# A minibinder against a Methylobacterium isochorismatase hydrolase

The starting design is a 75-residue minibinder that lays its first helix and part of its second strand against an isochorismatase hydrolase from Methylobacterium. All structures here are computed, and each effect on binding is a judgment drawn from the modelled interface rather than a measurement.

Target sequence: MNRPINPALYRRPRSVPVLVLVDMQQEYEIAGRPLALSGIEPALRNCRRALAHARASGIQVAYVRWVGAPLFQAGSRYARWIEGFEPHGCDMIFDRDRPSCYASPAFADAMERGSPPLVMAGFAAESSCLATAVDGFHRGQDVTFLSDASASHDLEDIGAEEIHRSVSAVMRVFGDVTDTQSWIATSSPFKPMPAAPSSRHDND

Starting binder sequence: MYTFIITQKLDYSEEEFIVRIEDETLDEAKKIAKVLAYSFGFFDALNHPDESVDVIVDLLDSDGNLVGIARYEKS

Folding the sequences together gives this model.
Amino acid sequence: MNRPINPALYRRPRSVPVLVLVDMQQEYEIAGRPLALSGIEPALRNCRRALAHARASGIQVAYVRWVGAPLFQAGSRYARWIEGFEPHGCDMIFDRDRPSCYASPAFADAMERGSPPLVMAGFAAESSCLATAVDGFHRGQDVTFLSDASASHDLEDIGAEEIHRSVSAVMRVFGDVTDTQSWIATSSPFKPMPAAPSSRHDND
Amino acid sequence: MYTFIITQKLDYSEEEFIVRIEDETLDEAKKIAKVLAYSFGFFDALNHPDESVDVIVDLLDSDGNLVGIARYEKS
Repeated sequence: MNRPINPALYRRPRSVPVLVLVDMQQEYEIAGRPLALSGIEPALRNCRRALAHARASGIQVAYVRWVGAPLFQAGSRYARWIEGFEPHGCDMIFDRDRPSCYASPAFADAMERGSPPLVMAGFAAESSCLATAVDGFHRGQDVTFLSDASASHDLEDIGAEEIHRSVSAVMRVFGDVTDTQSWIATSSPFKPMPAAPSSRHDND
Repeated sequence: MYTFIITQKLDYSEEEFIVRIEDETLDEAKKIAKVLAYSFGFFDALNHPDESVDVIVDLLDSDGNLVGIARYEKS
């Protein structure tokens, strides 16, 4: 076993999972930009499937975006949401300017309260997603990475596909890694648990 | 089993992370160490252009012997 046992994993969650969409921003999709991802199109198709599934199943959605110079300056075109990934009025939205999503205190507060299972998609796998997975593990969070709903960059002499495989292997230490279709197939429709009016406990 | 000790230093902060991975080859473990160093270092360097960034990943085998090092450095 490659990681300490997370005590939160022994509690039955009372809330639905949260789909965390990391940095669904135009900087990653526009050819020629410093962070453009050559593998983004298949990843976006899977992000769309994951988002549609969350909408249909009552799974909460949290958008986390990078805001800050130089590449994600507020108001710039490149900081804008990718078309089709604009938040709805009931979605959570968090801003930060460091790789980990937990660098947003509001995100940390929201996700640590009740510790819902987190399902993470978005960009980039080797940077913001990896940092969030590592940080989440140390905070006792249950994080599942949808590896095909993300993409990686080339780093030096290592190609993007090899980077992505290595990143995914590291993420298995800190949580679960699965593909989007498998997640959809194994996710049951969820409803938020109503306030519990009785002392009944569910221990299965 | 391989252990990765990741030390991330900026001008005003230092953090250490420890990762253990089983069922990898040494060749794959060395690639993972390089990915970790660059992943933690590159984004910080891009977004903190006025700070030094130094990320060192020590790769240890199951006996605790140092079998690899990866580093990202920007000053």

The binder's Val19, Ile21, Ile32 and Leu36 cover a largely nonpolar helical patch around target Val170, Val173 and Phe174. Binder Lys31 and Asp44 form salt bridges with target Glu162 and Arg98, and binder Ser39 hydrogen-bonds to the backbone of target Glu126. Late in the binder's helix, Phe43 sits among target Leu35, Trp66, Pro99 and Ser127. Each trial mutates the best design so far, called the incumbent.

## Trial 1: R20L and I21N

Consider R20L with I21N. The pair is predicted to hurt binding and is dropped. In the binder's second strand, Ile21 rests on target Val170 and Val173, while its neighbour Arg20 only grazes the target. The variant cannot be placed reliably, plausibly because a polar amide suits the valine patch poorly.

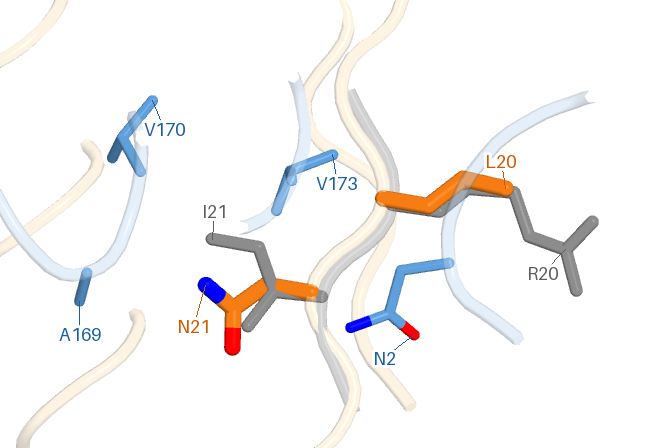
I21N and R20L are overlaid on the earlier pose near target Asn2, Val170 and Val173, with old side chains gray, new ones orange and target residues blue. The close-ups each come from a single predicted structure, whose polar contacts are dashed; the text follows the consensus of the predictions, so the two can differ.

## Trial 2: V19I and N47R

The V19I, N47R variant may well bind less tightly than the incumbent, according to the prediction. Binder Val19 contacts target Val173 and Phe174, and binder Asn47 lies against target Trp66. No dependable pose emerges after mutation. Repulsion between the new arginine and target Arg98 is one possible cause.

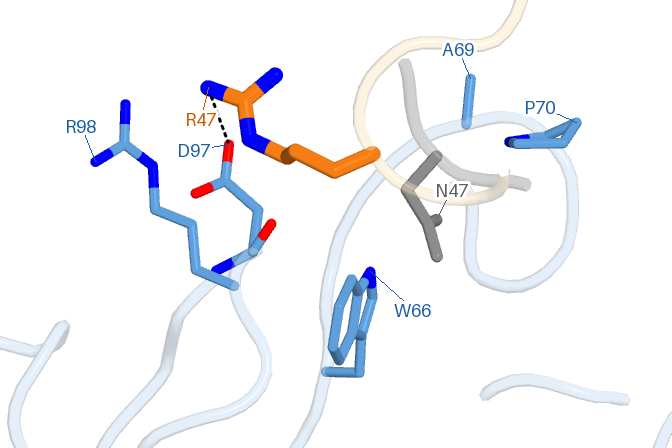
N47R is shown near target Trp66, Asp97 and Arg98.

## Trial 3: E22D and L46Q

E22D with L46Q makes predicted binding weaker. Binder Glu22 occupies a loop without lasting target contact, whereas binder Leu46, on the helix, meets target Leu71. The variant's placement is uncertain, but making that nonpolar contact polar seems the likelier cost.

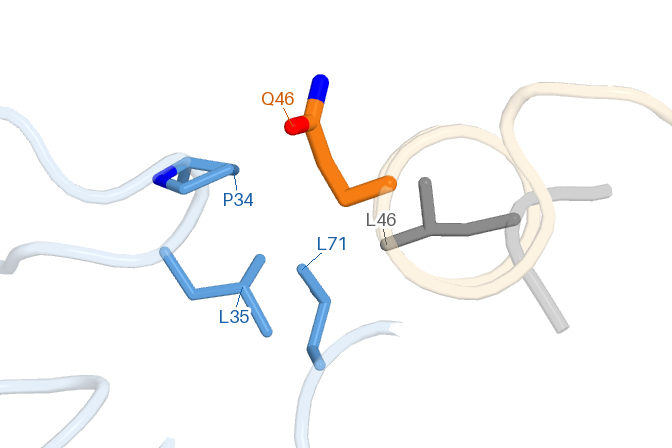
L46Q is shown with target Pro34, Leu35 and Leu71.

## Trial 4: I6V and F43I

For the variant carrying I6V and F43I, predicted affinity is far higher, and it becomes the incumbent. Binder position 6, in the first strand, has no steady target contact in either form. At binder position 43, isoleucine keeps the ring's contacts with target Pro99 and Ser127, leaves Leu35 and Trp66, and reaches Ala131.

The whole binder shifts. Its Val35, Phe40 and Leu46 gain target Val167, Val134 and Pro99, respectively, while its Val19 and Ile21 lose target Phe174 and Val170. The smaller, branched side chain probably lets the helix seat better, although I6V may contribute.

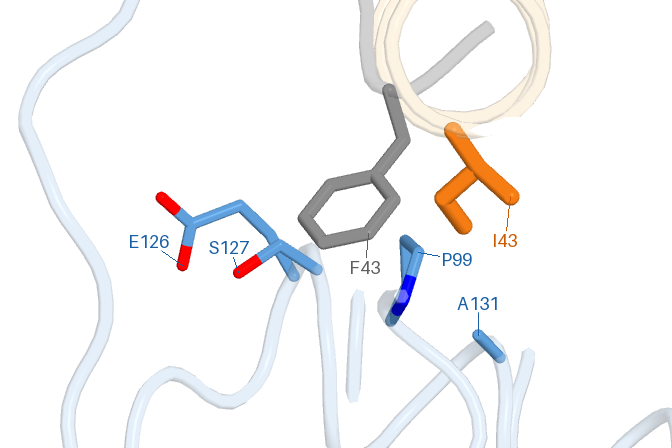
F43I is shown near target Pro99, Ser127 and Ala131, with the old binder laid onto the new pose.

## Trial 5: N47D and K74R

Put simply, with N47D and K74R the binder is expected to stick about as before, and neither mutation is kept. Binder Asn47 only brushes target Arg98 and Pro99, whereas aspartate forms a salt bridge with that arginine. Binder position 74 stays out of the interface. The cost of stripping water from the charges may offset the new attraction.

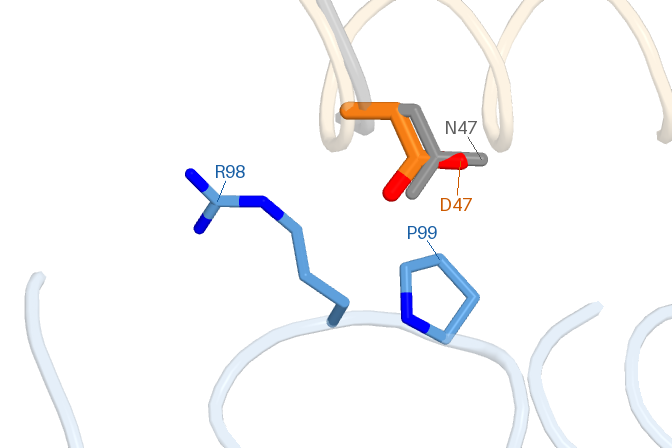
N47D is shown beside target Arg98 and Pro99.

## Trial 6: Y38E and F40Y

Under Y38E and F40Y, the modelled interface becomes much weaker. Binder Tyr38 lies against target Leu155 and Glu156, hydrogen-bonding to the latter, and binder Phe40 covers target Val134. The variant finds no convincing pose. Either mutation could be responsible: glutamate brings like charge toward an acidic loop, and tyrosine adds a hydroxyl at a nonpolar contact.

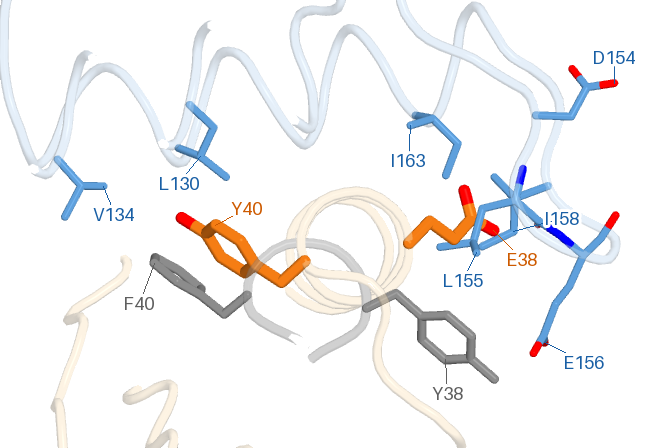
F40Y and Y38E are overlaid on the earlier pose near target Val134, Leu155 and Glu156.

## Trial 7: F42Y and I43Y

Take F42Y with I43Y. Together they are predicted to hurt binding badly. Binder Phe42 touches target Ser127, and binder Ile43 fits against target Pro99, Ser127 and Ala131. The tyrosines cannot be located with confidence, but restoring a large ring at position 43 may undo the helix's new seating.

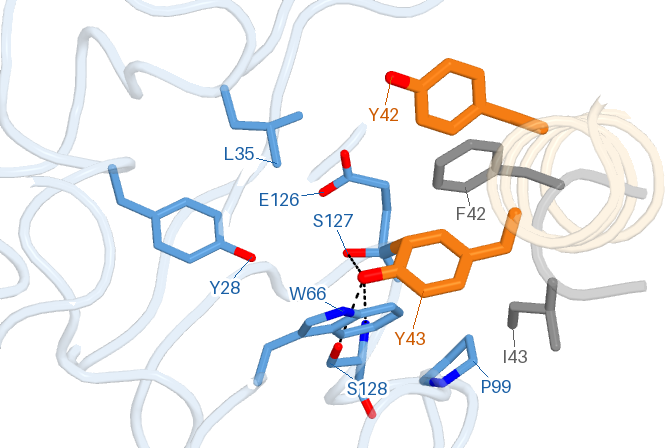
I43Y and F42Y are shown with target residues including Trp66, Pro99 and Ser127.

## Trial 8: E24D and L36F

As modelled, the E24D, L36F variant may well bind far less tightly than the incumbent. Binder Glu24, in a loop, skims target Ala169, while binder Leu36 presses on target Val170. No clear binding mode remains, perhaps because a rigid ring is too bulky for the space between the helices.

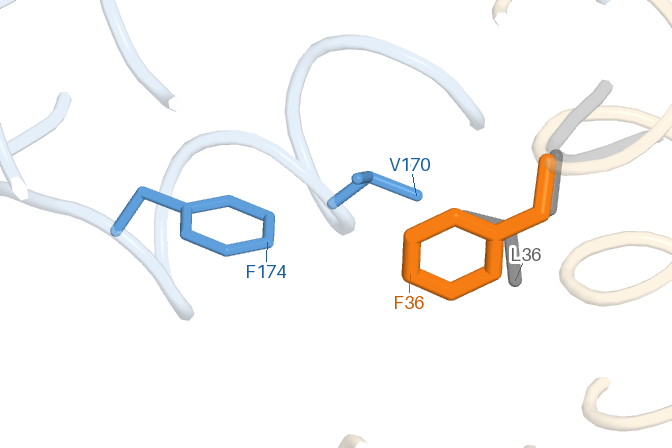
L36F is shown beside target Val170 and Phe174.

## Trial 9: K34L and L36H

K34L with L36H makes computed binding much weaker. Binder Lys34 leans on target Leu155 and forms salt bridges with target Glu156 and Asp157, which leucine cannot do. Histidine, meanwhile, puts a polar ring where binder Leu36 meets target Val170. The pose is unresolved, and both mutations may do harm.

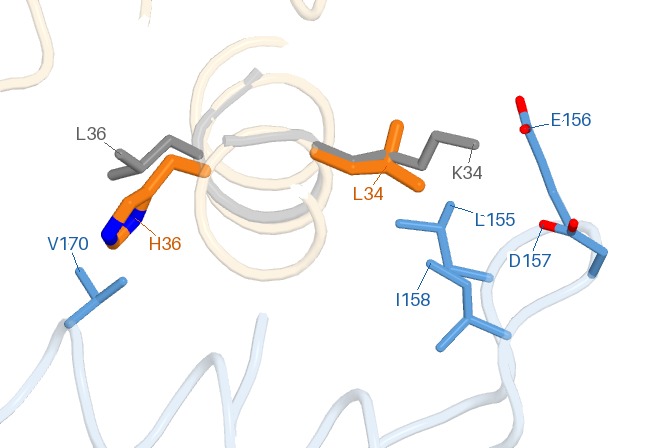
K34L and L36H are overlaid on the earlier pose near target Glu156, Asp157 and Val170.

## Trial 10: Q8M and L46F

The variant with Q8M and L46F has far lower predicted affinity than the incumbent. Binder position 8 makes no persistent contact before or after. Phenylalanine at binder position 46 retains target Pro99 and adds Trp66, but binder Ile43 loses target Ser127. The ring may disturb nearby packing, though these modest changes hardly explain so large a drop.

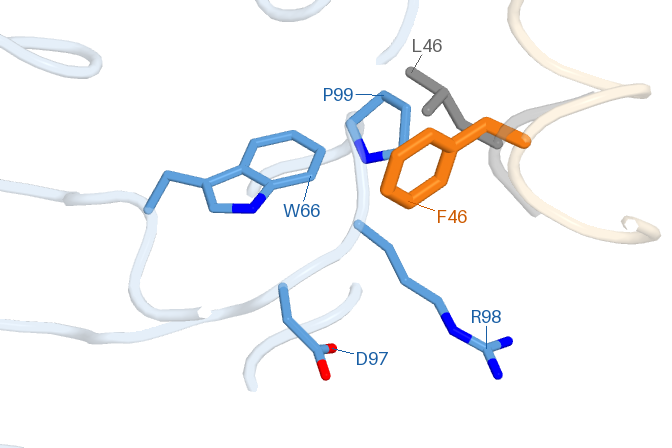
L46F is shown with target Trp66, Arg98 and Pro99.

## Trial 11: E28W and Y38F

In short, E28W and Y38F are expected to make the binder stick much less tightly. Tryptophan at binder position 28 removes a like charge near target Glu162 and lies against that residue and target Arg165. Phenylalanine at binder position 38 keeps target Leu155 but loses both packing and the hydrogen bond with Glu156.

The pose also moves, separating binder Val19 and Ile21 from target Val173, and binder Val35 from target Val167. These losses apparently outweigh any relief of repulsion.

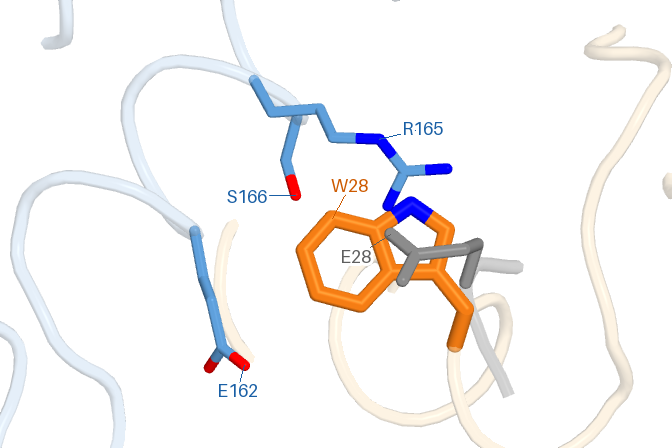
E28W is shown near target Glu162, Arg165 and Ser166.

## Trial 12: V19I and K31Q

With V19I and K31Q, the predicted interface weakens greatly. Binder Ile19 keeps target Val173 and adds Phe174. Binder Gln31 touches target Ile158 and Glu162, replacing the lysine's salt bridge to Glu162 with a hydrogen bond. Elsewhere, binder Lys34 gains target Ile158, and binder Val35 loses target Val167. The added contacts seem not to repay the lost charge pair and helix packing.

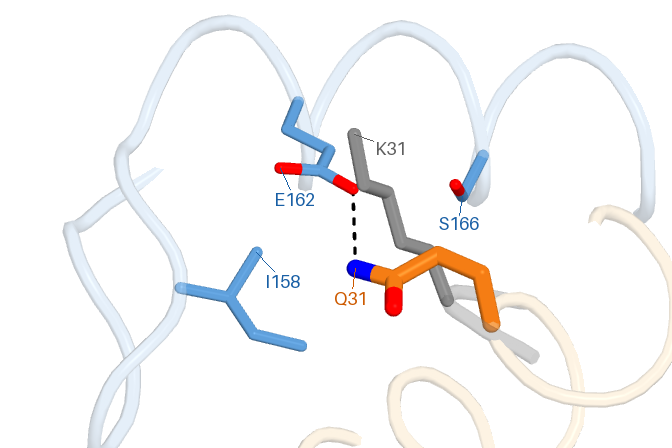
K31Q is shown with target Ile158, Glu162 and Ser166.

## Trial 13: V6I and I43L

Now consider V6I with I43L. The combination severely hurts predicted binding. Binder position 6 again lacks stable target contact. Leucine at binder position 43 holds target Pro99 and Ser127 but misses Ala131. The binder shifts, its Val19 regaining target Phe174 and its Ile32 losing target Ser166.

Leucine and isoleucine are isomers, so shape may matter here beyond size. However, position 6 reverts at the same time, and an effect through the binder's own fold cannot be excluded.

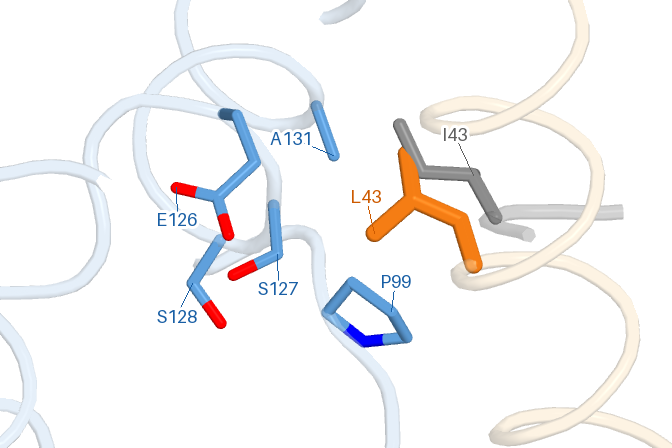
I43L is shown near target Pro99, Ser127 and Ala131.

## Trial 14: S39H and L46Y

By prediction, the S39H, L46Y variant may well bind far more loosely than the incumbent. Binder Ser39 hydrogen-bonds to the backbone of target Glu126, and binder Leu46 rests on target Pro99. No trustworthy pose results. Histidine may be too large for the serine's close approach, and tyrosine may crowd the end of the helix.

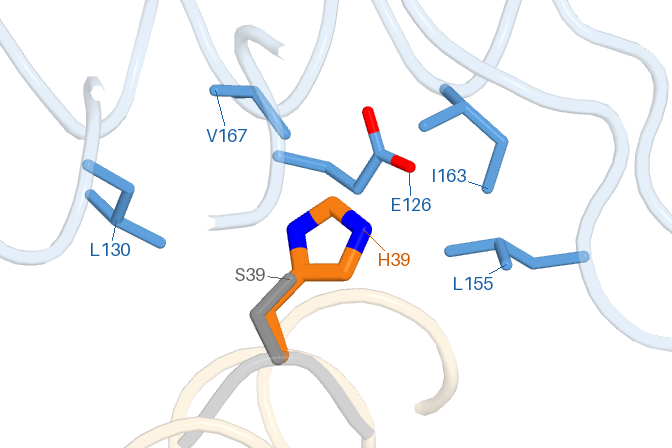
S39H is shown among target Glu126, Leu130, Ile163 and Val167.

## Trial 15: F42L and S62A

F42L with S62A makes predicted binding stronger, and both pass into a new incumbent. Where binder Phe42 lies against target Ser127, leucine makes only glancing contact. Binder position 62, in a loop, has no regular target partner either way. Binder Phe40, however, gains target Phe174. Trimming position 42 may let the helix settle, although the two mutations are not tested separately.

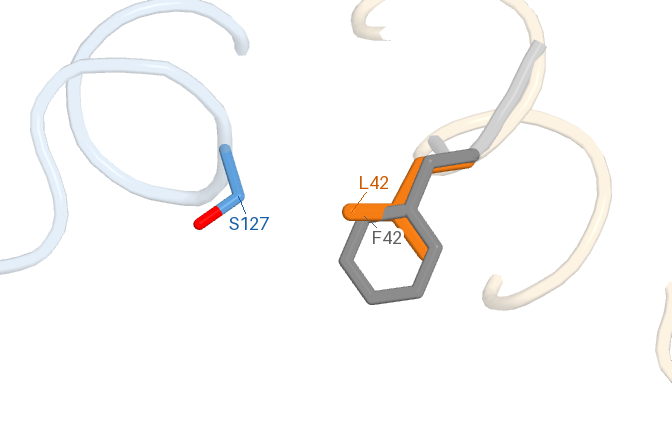
F42L is shown beside target Ser127.

## Trial 16: F40I and I43V

For the F40I, I43V variant, computed affinity is far below the incumbent's. Binder Phe40 spans target Val134 and Phe174, and binder Ile43 contacts target Pro99 and Ala131. The variant has no well-defined placement. Both replacements are nonpolar but smaller, so they may fall short of these partners.

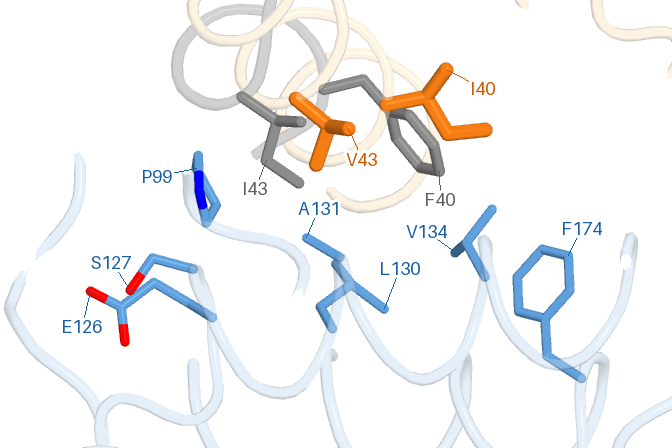
I43V and F40I are shown with target Pro99, Ala131, Val134 and Phe174.

## The final design

The best design comes from trial 15 and carries I6V, F42L, F43I and S62A. Its interface is confidently modelled, and its predicted binding is far stronger than the starting design's.

Final binder sequence: MYTFIVTQKLDYSEEEFIVRIEDETLDEAKKIAKVLAYSFGLIDALNHPDESVDVIVDLLDADGNLVGIARYEKS

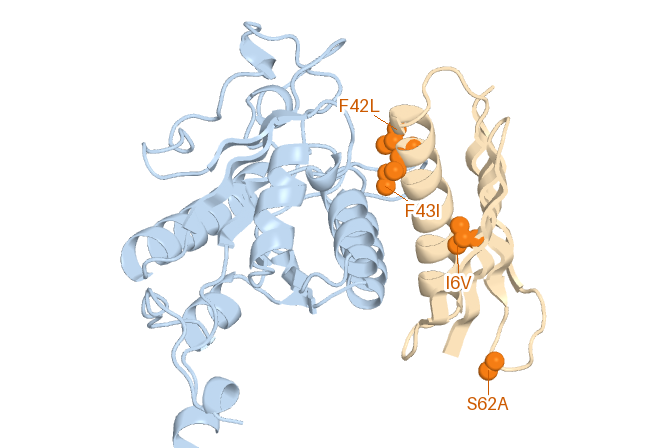
The final complex is shown with the target pale blue, the binder pale orange and side chains that differ from the start as orange spheres.

## What this target wants from a binder

The predictions favor a helix with a closely fitted nonpolar face. Binder Ile32, Val35 and Leu36 cover the target helix from Ile163 to Val170, with binder Val19 and Ile21 alongside on target Val173. An aromatic ring at binder position 40 spans target Val134 and Phe174, and isoleucine at position 43 fits target Pro99 and Ala131. The best design has leucine at positions 42 and 46.

Around this face, the predictions favor binder lysines at 31 and 34 opposite target Glu162 and Glu156, tyrosine at 38 against target Leu155, and a small hydrogen-bonding serine at 39 for the backbone of target Glu126.

They disfavor rings at binder positions 36, 39, 43 and 46, polar replacements at 21 and 46, negative charge at 38, loss of either lysine, and shrinking 40 and 43 together. Because every trial pairs two mutations, each of these preferences is an inference.